# Tuning a nanobody against a DUF1330 domain protein

The target was a DUF1330 domain-containing protein from Pseudomonadota, possibly just one domain of it. The site was mostly helical, a hydrophobic patch bordered by basic and acidic side chains.

Target sequence: MLKNKAAYLLFSFSQSENMKGFGTYARIADVILKKFGGELIIAGANASSISTFEGCWPAETGLSMIQFPSRQHLEDFWNCTEYQEIIEMRTNILKPNFTIGFSNK

Starting nanobody: EVQLVESGGGLVQPGRSLTLSCAASGFTINRPIMGWYRQAPGKQRELVAAIHREYISYADSVKGRFTISRDNAKNSIYLQMNSLRPEDTALYYCAAQLGRGFNNQYWGQGTQVTVSS

Modelled complex:
């Protein structure tokens, strides 16, 4: 049996007012994550699309999620040199609130 | 001083090919994201192709016809444009993103490509 549990990279962020060049970063990052089997399944839910039912959610804070075929695929993507070289192009625009990985049991 | 100089634009007939060049100075091109953008009259500037290390992305409208490449020895990127269509008519820009936020995005002056019979 070769059944792997899917893993998810969930990240929350605030946006800067200057989004210039983000599109180029996003296109290259998408090519990299797809090499590792990743798929962006929630693309930038922003504050206007987020309802807070319990707890606190920071104002002006968005949410994205990438699905990977396994925990190993997620970790290989995150740790690869080619992604780490461009990570600041994202974090200067989508300033991290948190970035976490998880999977089902 | 960071500079990007495009060349190779011109007037060509539909179905023909053209190669654009972008020579970079003031930085080495091997680690930043490099790209080609274009802007047609009355339209917004759009990304045509981007390259970072071995990773390449193309706009859907040019896939299979255009090829971006990099020559580290000449500190240059290229755009090979095959099967040109009138819709490819635009001012083509080279751009570099130097990995330190978007305040470090640099542009060339552009080179005109006109596809007309």
């Amino acid at each position: 049996m070769l059944k792997n549990k899917a893993a998810y990279l969930l990240f929350s962020f605030s946006q800067s007012e200057n989004m210039k060049g983000f599109g180029t970063y996003a296109r290259i990052a998408d090519v990299i994550l797809k090499k590792f089997g990743g798929e962006l399944i929630i693309a930038g839910a922003n504050a206007s699309s987020i309802s807070t039912f319990e707890g606190c959610w920071p104002a002006e804070t968005g949410l994205s999620m990438i699905q990977f075929p396994s925990r190993q695929h997620l970790e290989d993507f995150w740790n690869c040199t080619e992604y780490q070289e461009i990570i600041e192009m994202r974090t200067n625009i989508l300033k991290p609130n948190f970035t976490i990985g998880f999977s089902n049991k | 001083e960071v500079q990007l100089v495009e060349s190779g634009g011109g007037l060509v007939q539909p179905g023909r090919s053209l190669t654009l060049s972008c020579a970079a100075s003031g930085f080495t091109i091997n680690r930043p994201i490099m790209g080609w953008y274009r802007q047609a009259p009355g339209k917004q500037r759009e990304l045509v192709a981007a390259i970072h290390r071995e990773y390449i992305s193309y706009a859907d409208s040019v896939k299979g016809r255009f090829t971006i490449s990099r020559d580290n020895a000449k500190n240059s990127i290229y755009l090979q444009m095959n099967s040109l269509r009138p819709e490819d008519t635009a001012l083509y820009y080279c751009a570099a993103q130097l990995g330190r936020g978007f305040n470090n995005q640099y542009w060339g002056q552009g080179t005109q490509v006109t596809v007309s019979s």

All structures and effects on binding here were computational predictions, not measurements. Numbering is sequential along each chain rather than by an antibody scheme, and every mutation was in the binder.

At the start, binder I33 in CDR1 rested on target T24, I28, I86 and M89, and framework Y37 hydrogen-bonded to target T24. CDR2 reached from target R27 across to E82 and E85, while CDR3 lay near target M89. This design was the first running best.

## The CDR2 strand and the CDR3 loop

The first variant was S57D, at a CDR2 serine that lay against target R27. Predicted recognition of the target was far poorer than in the running best. No reliable pose emerged, so contacts could not explain why an acid placed beside an arginine fared so badly.

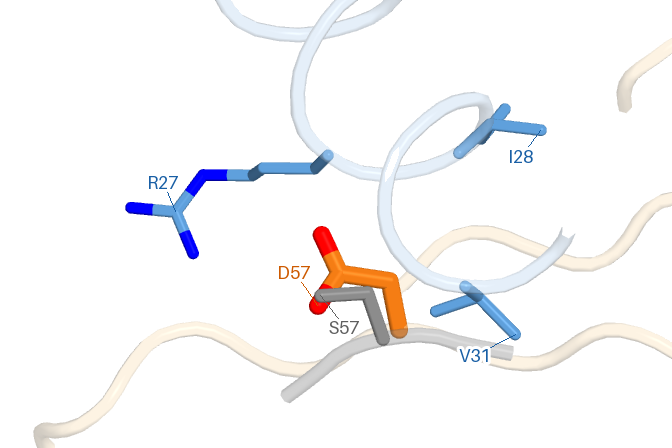
S57D with target R27, I28 and V31, showing the old side chain in gray, the new one in orange and target residues in blue. These views use one predicted model apiece and draw its polar contacts as dashes; the discussion ignores those that don't recur across predictions.

F102W enlarged a CDR3 phenylalanine that only grazed target N18 and K20. I'd call it a predicted loser for binding the target. The binder could no longer be placed with confidence; the bulkier indole may have been hard to accommodate at this edge.

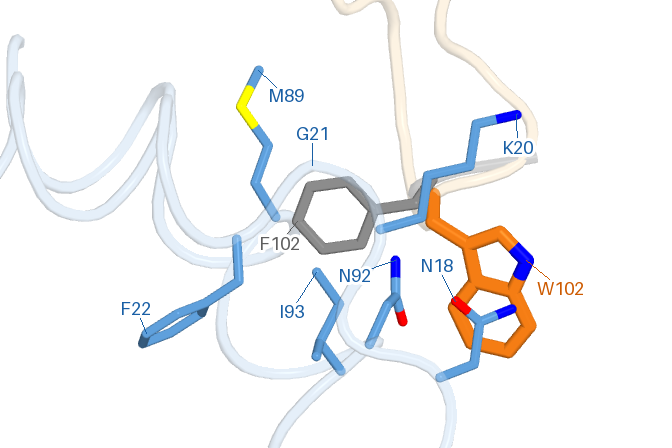
F102W with target residues including N18, K20, M89 and N92.

G99K put a lysine on a CDR3 glycine that had faint contact with target E88 and M89. Modelled affinity, with the running best as reference, was roughly maintained. The lysine leaned on target N92, apparently for little net benefit, and was not kept.

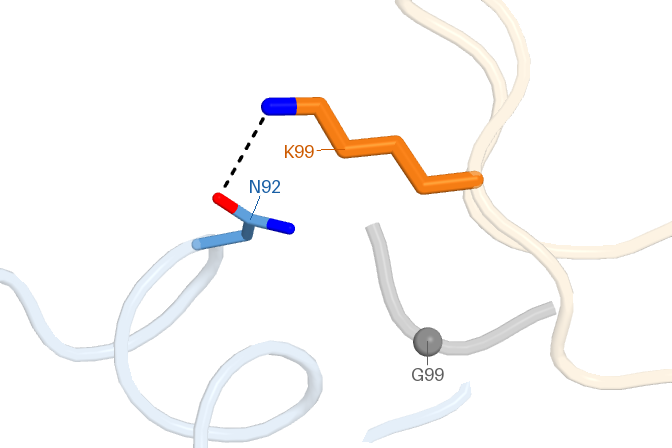
G99K beside target N92, with the old binder laid onto the new pose.

Y55Q replaced a CDR2 tyrosine that covered target V31, I32, K35 and E82 and hydrogen-bonded to the last two. In this variant, computed recognition was poorer than in the running best. The pose was uncertain. Glutamine can still form hydrogen bonds, so I suspect the missing ring surface was the problem.

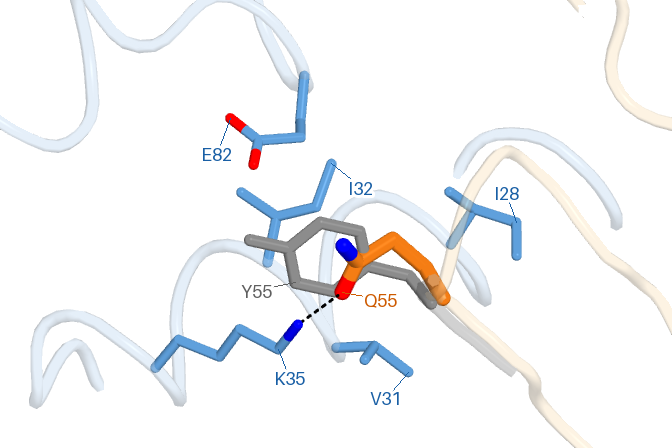
Y55Q with target I28, V31, I32, K35 and E82.

R53N removed a CDR2 arginine that lay along target E82 and E85 and formed a salt bridge with E85. I'd call it a heavy loser for predicted binding. There was no dependable pose to inspect, but asparagine may have been too small to engage those glutamates.

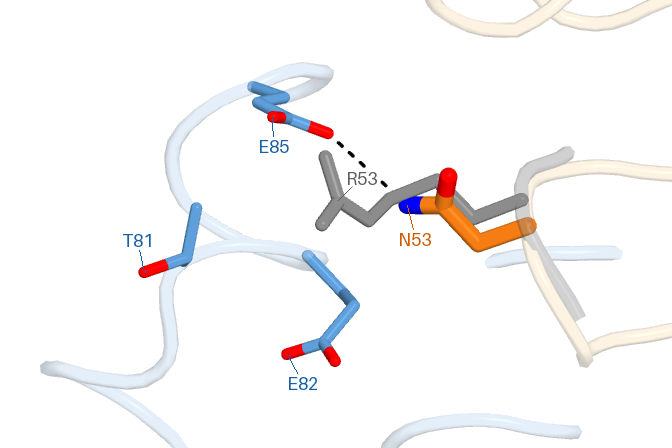
R53N with target T81, E82 and E85.

G101N changed a CDR3 glycine that just brushed target N92. Expected affinity stayed about level with the running best. A backbone hydrogen bond formed to target N92, perhaps only replacing one to water. The starting design remained the running best.

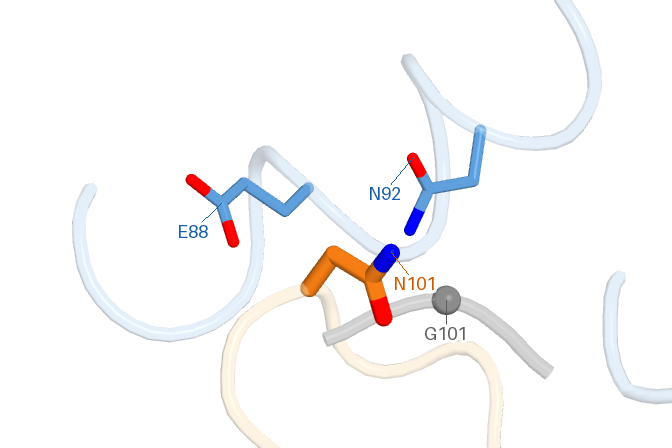
G101N near target E88 and N92, with the old binder superimposed on the new pose.

## CDR2 against the helices

H52F and Y55F came together. Binder H52 had contacted target I28, E85 and I86, with hydrogen bonds to E85 and the E82 backbone. Binder Y55 had covered target V31 and I32 and bonded to K35 and E82. In the double variant, predicted recognition improved over the running best, and both mutations were carried forward.

Binder F52 sat against target I28, I32, E82 and I86, while binder F55 kept the tyrosine's neighbours. Both positions gave up their hydrogen bonds, suggesting that nonpolar coverage mattered more on this isoleucine-rich patch. Neither mutation was tried alone, so the credit belongs to the pair.

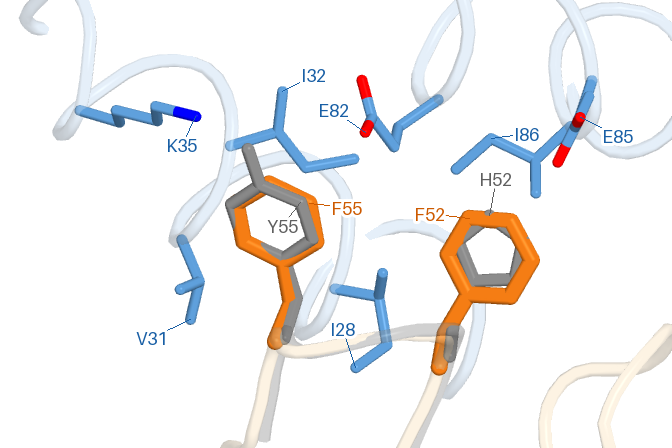
H52F and Y55F with target I28, V31, I32, K35, E82, E85 and I86.

I56H altered a CDR2 isoleucine that scarcely reached target V31. I'd call it a big loser for modelled binding. No trustworthy pose resulted. With so little target contact to lose, the isoleucine may have been supporting the binder's own structure.

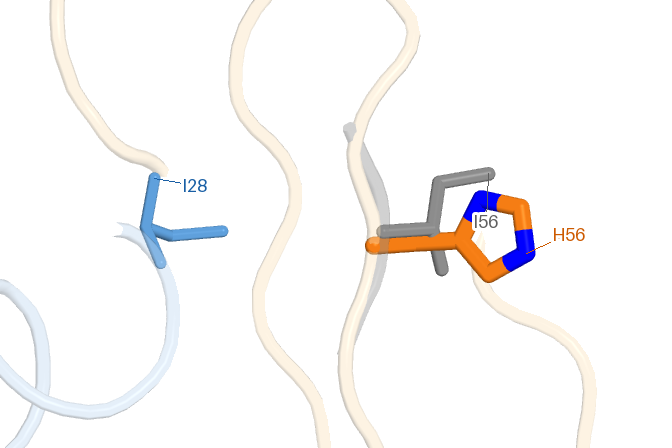
I56H with target I28.

R53H replaced the arginine, which now rested on target E82 and still paired with E85. Predicted affinity increased relative to the running best, and H53 was kept. The histidine retained contact with target E82 and hydrogen-bonded to E85. A salt bridge therefore seemed dispensable, and the ring perhaps offered a combination of reach and surface that asparagine lacked.

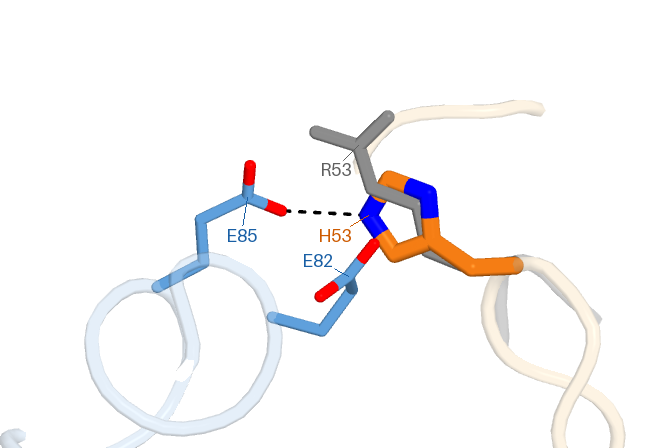
R53H with target E82 and E85.

S57Y put a large aromatic in place of the serine lying against target R27. Computed recognition improved, making this variant the new running best. The tyrosine both pressed against target R27 and hydrogen-bonded to it, and framework L47 gained contact with target T24. Aromatic rings pair well with arginine's flat guanidinium group, which could explain why tyrosine helped where the short, charged aspartate had not.

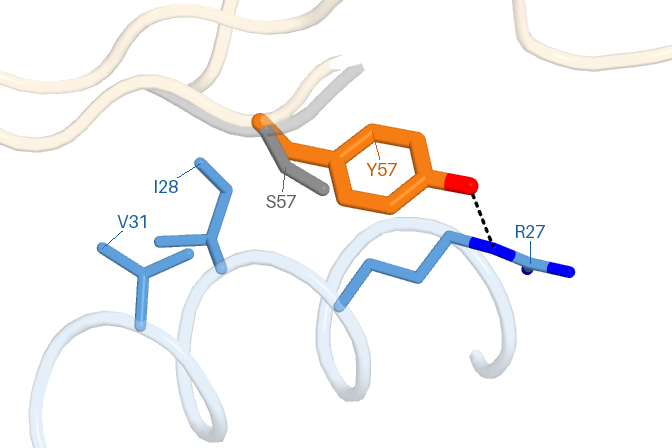
S57Y with target R27, I28 and V31.

I56T swapped the isoleucine at the fringe of target V31 for a smaller, polar residue that is also beta-branched. I'd call it a loser for expected binding. Threonine kept the same marginal contact, while binder Q97 lost its hydrogen bond to the target G21 backbone. The effect looked indirect, consistent with a structural role for isoleucine.

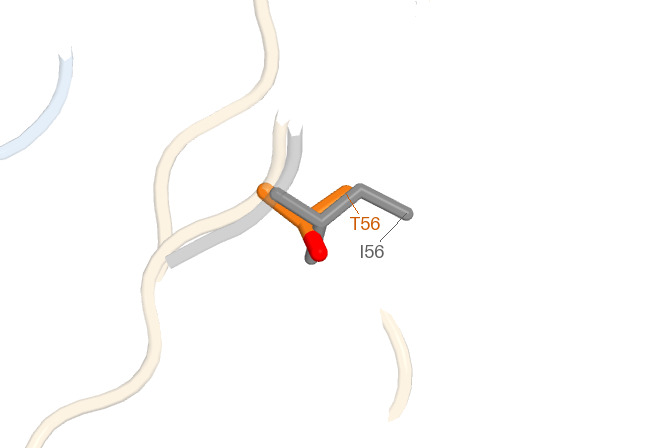
I56T, with no target residue close enough to be drawn.

## The hydrophobic centre and its rims

I33L was paired with G101E. Binder I33 had touched target T24, I28, I86 and M89, and binder G101 had skimmed target N92. Modelled affinity decreased against the running best, so neither was kept. Leucine lost target I86 and the glutamate found no stable partner, although binder R31 gained a salt bridge to target E85. A poorer central fit, the added negative charge or both could have been responsible.

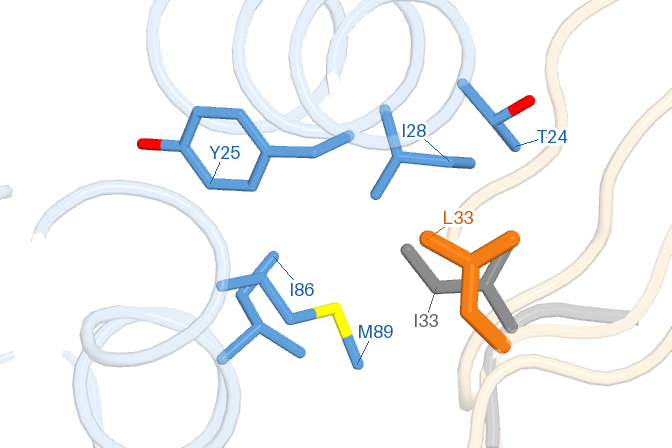
I33L with target T24, Y25, I28, I86 and M89.

G101K changed only that glycine at the edge of target N92. In this variant, predicted recognition improved over the running best, and K101 was carried forward. The lysine itself still hardly met the target. However, the backbones of binder G99 and R100 gained hydrogen bonds to target N92, and binder Q97 reached target T24, while binder Q105 left target G21. Lysine may have settled CDR3 differently, a benefit not seen with asparagine in the earlier background.

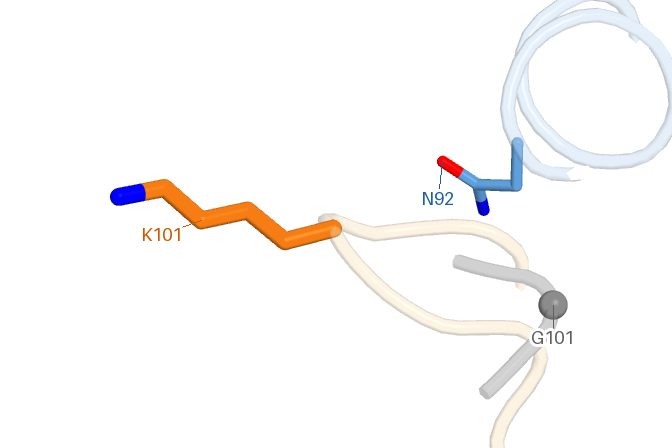
G101K beside target N92, with the old binder overlaid on the new pose.

I56P introduced proline at the isoleucine that lightly brushed target V31. I'd call it a severe loser for computed binding. That light contact survived, but binder I33 and Q97 both came off target T24, and binder G99 lost its bond to target N92. Proline restricts the backbone and lacks an amide hydrogen, so it plausibly distorted the strand and shifted the binder's seating.

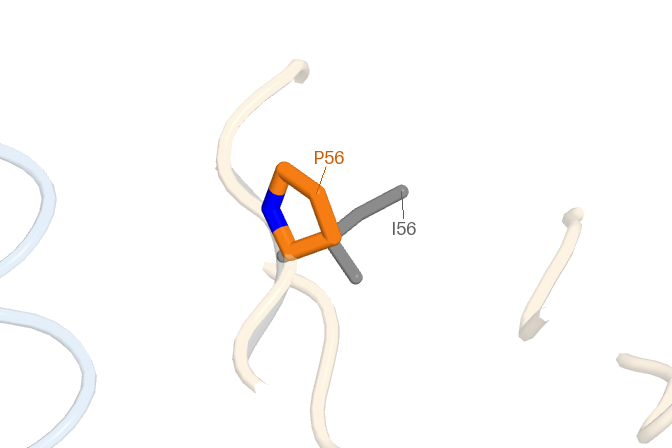
I56P, with no target residue near enough to appear.

G99R replaced the glycine whose backbone now bonded to target N92. Predicted affinity fell relative to the running best. The arginine kept that bond, lay on target E85 and M89, and hydrogen-bonded to the E85 backbone. Binder K101 also settled onto target N92, and binder N104 took over from N103 in bonding to the target K20 backbone.

Meanwhile, binder Q97 and R100 lost their hydrogen bonds to target G21 and N92, respectively. The rearrangement probably cost more than the new contacts returned. As with lysine earlier, a long side chain here added contact without a predicted gain.

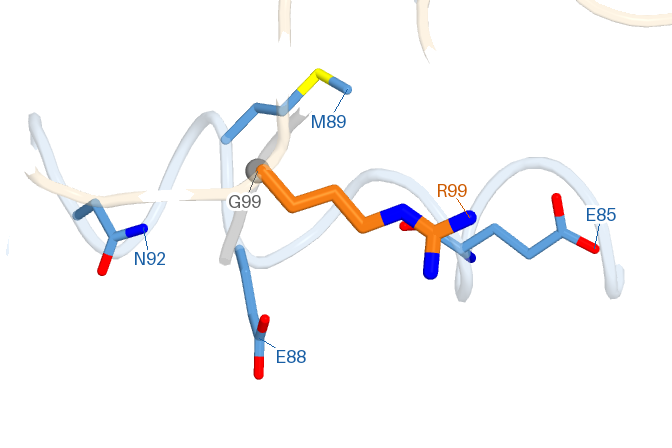
G99R with target E85, E88, M89 and N92.

I56L and Y57V were made together, at the isoleucine skirting target V31 and the tyrosine that lay on and bonded to target R27. Modelled recognition was poorer than in the running best. Leucine stayed peripheral, and valine touched target R27 and I28 without the tyrosine's hydrogen bond. Binder F52 gained contact with target I32, and the binder Y58 backbone bonded to target R27. However, binder I33 and L47 lost target T24, and binder A50 lost target I28. Either mutation could have loosened the centre.

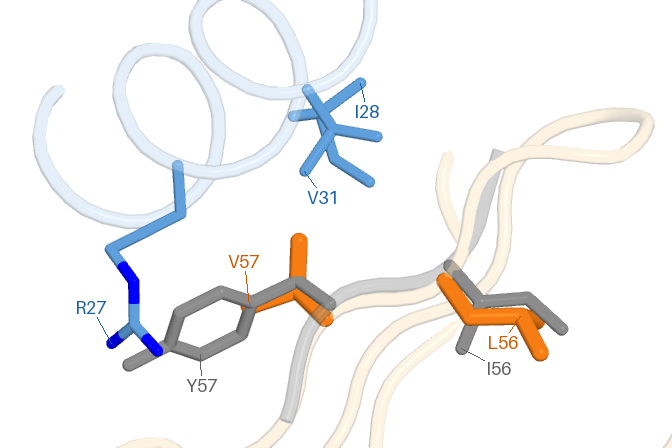
I56L and Y57V with target R27, I28 and V31.

## The whole interface

The overall best design carried H52F, R53H, Y55F, S57Y and G101K, and its predicted binding was far better than that of the starting nanobody.

Final sequence: EVQLVESGGGLVQPGRSLTLSCAASGFTINRPIMGWYRQAPGKQRELVAAIFHEFIYYADSVKGRFTISRDNAKNSIYLQMNSLRPEDTALYYCAAQLGRKFNNQYWGQGTQVTVSS

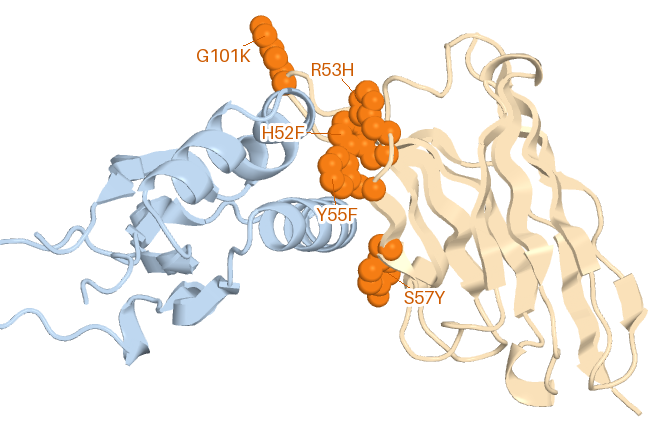
The final complex, with the target in pale blue, the binder in pale orange and side chains that differ from the start as orange spheres.

The predictions favored a hydrophobic centre, with binder I33 over target T24, I28, I86 and M89, and the binder's F52 and F55 pair covering target I28, V31, I32 and I86. On the charged rims, they favored rings that can hydrogen-bond: binder H53 facing target E82 and E85, and binder Y57 against target R27. In CDR3, they favored lysine at 101 with G99 and F102 left alone, while binder Q97, N103 and the loop backbone engaged target K20, G21, M89 and N92.

They also favored keeping binder I56 despite its minimal target contact, and argued against polar residues or proline there. The other binder changes they disfavored were aspartate at 57, asparagine at 53, glutamine at 55, arginine at 99 and tryptophan at 102, along with the pairs I33L with G101E and I56L with Y57V.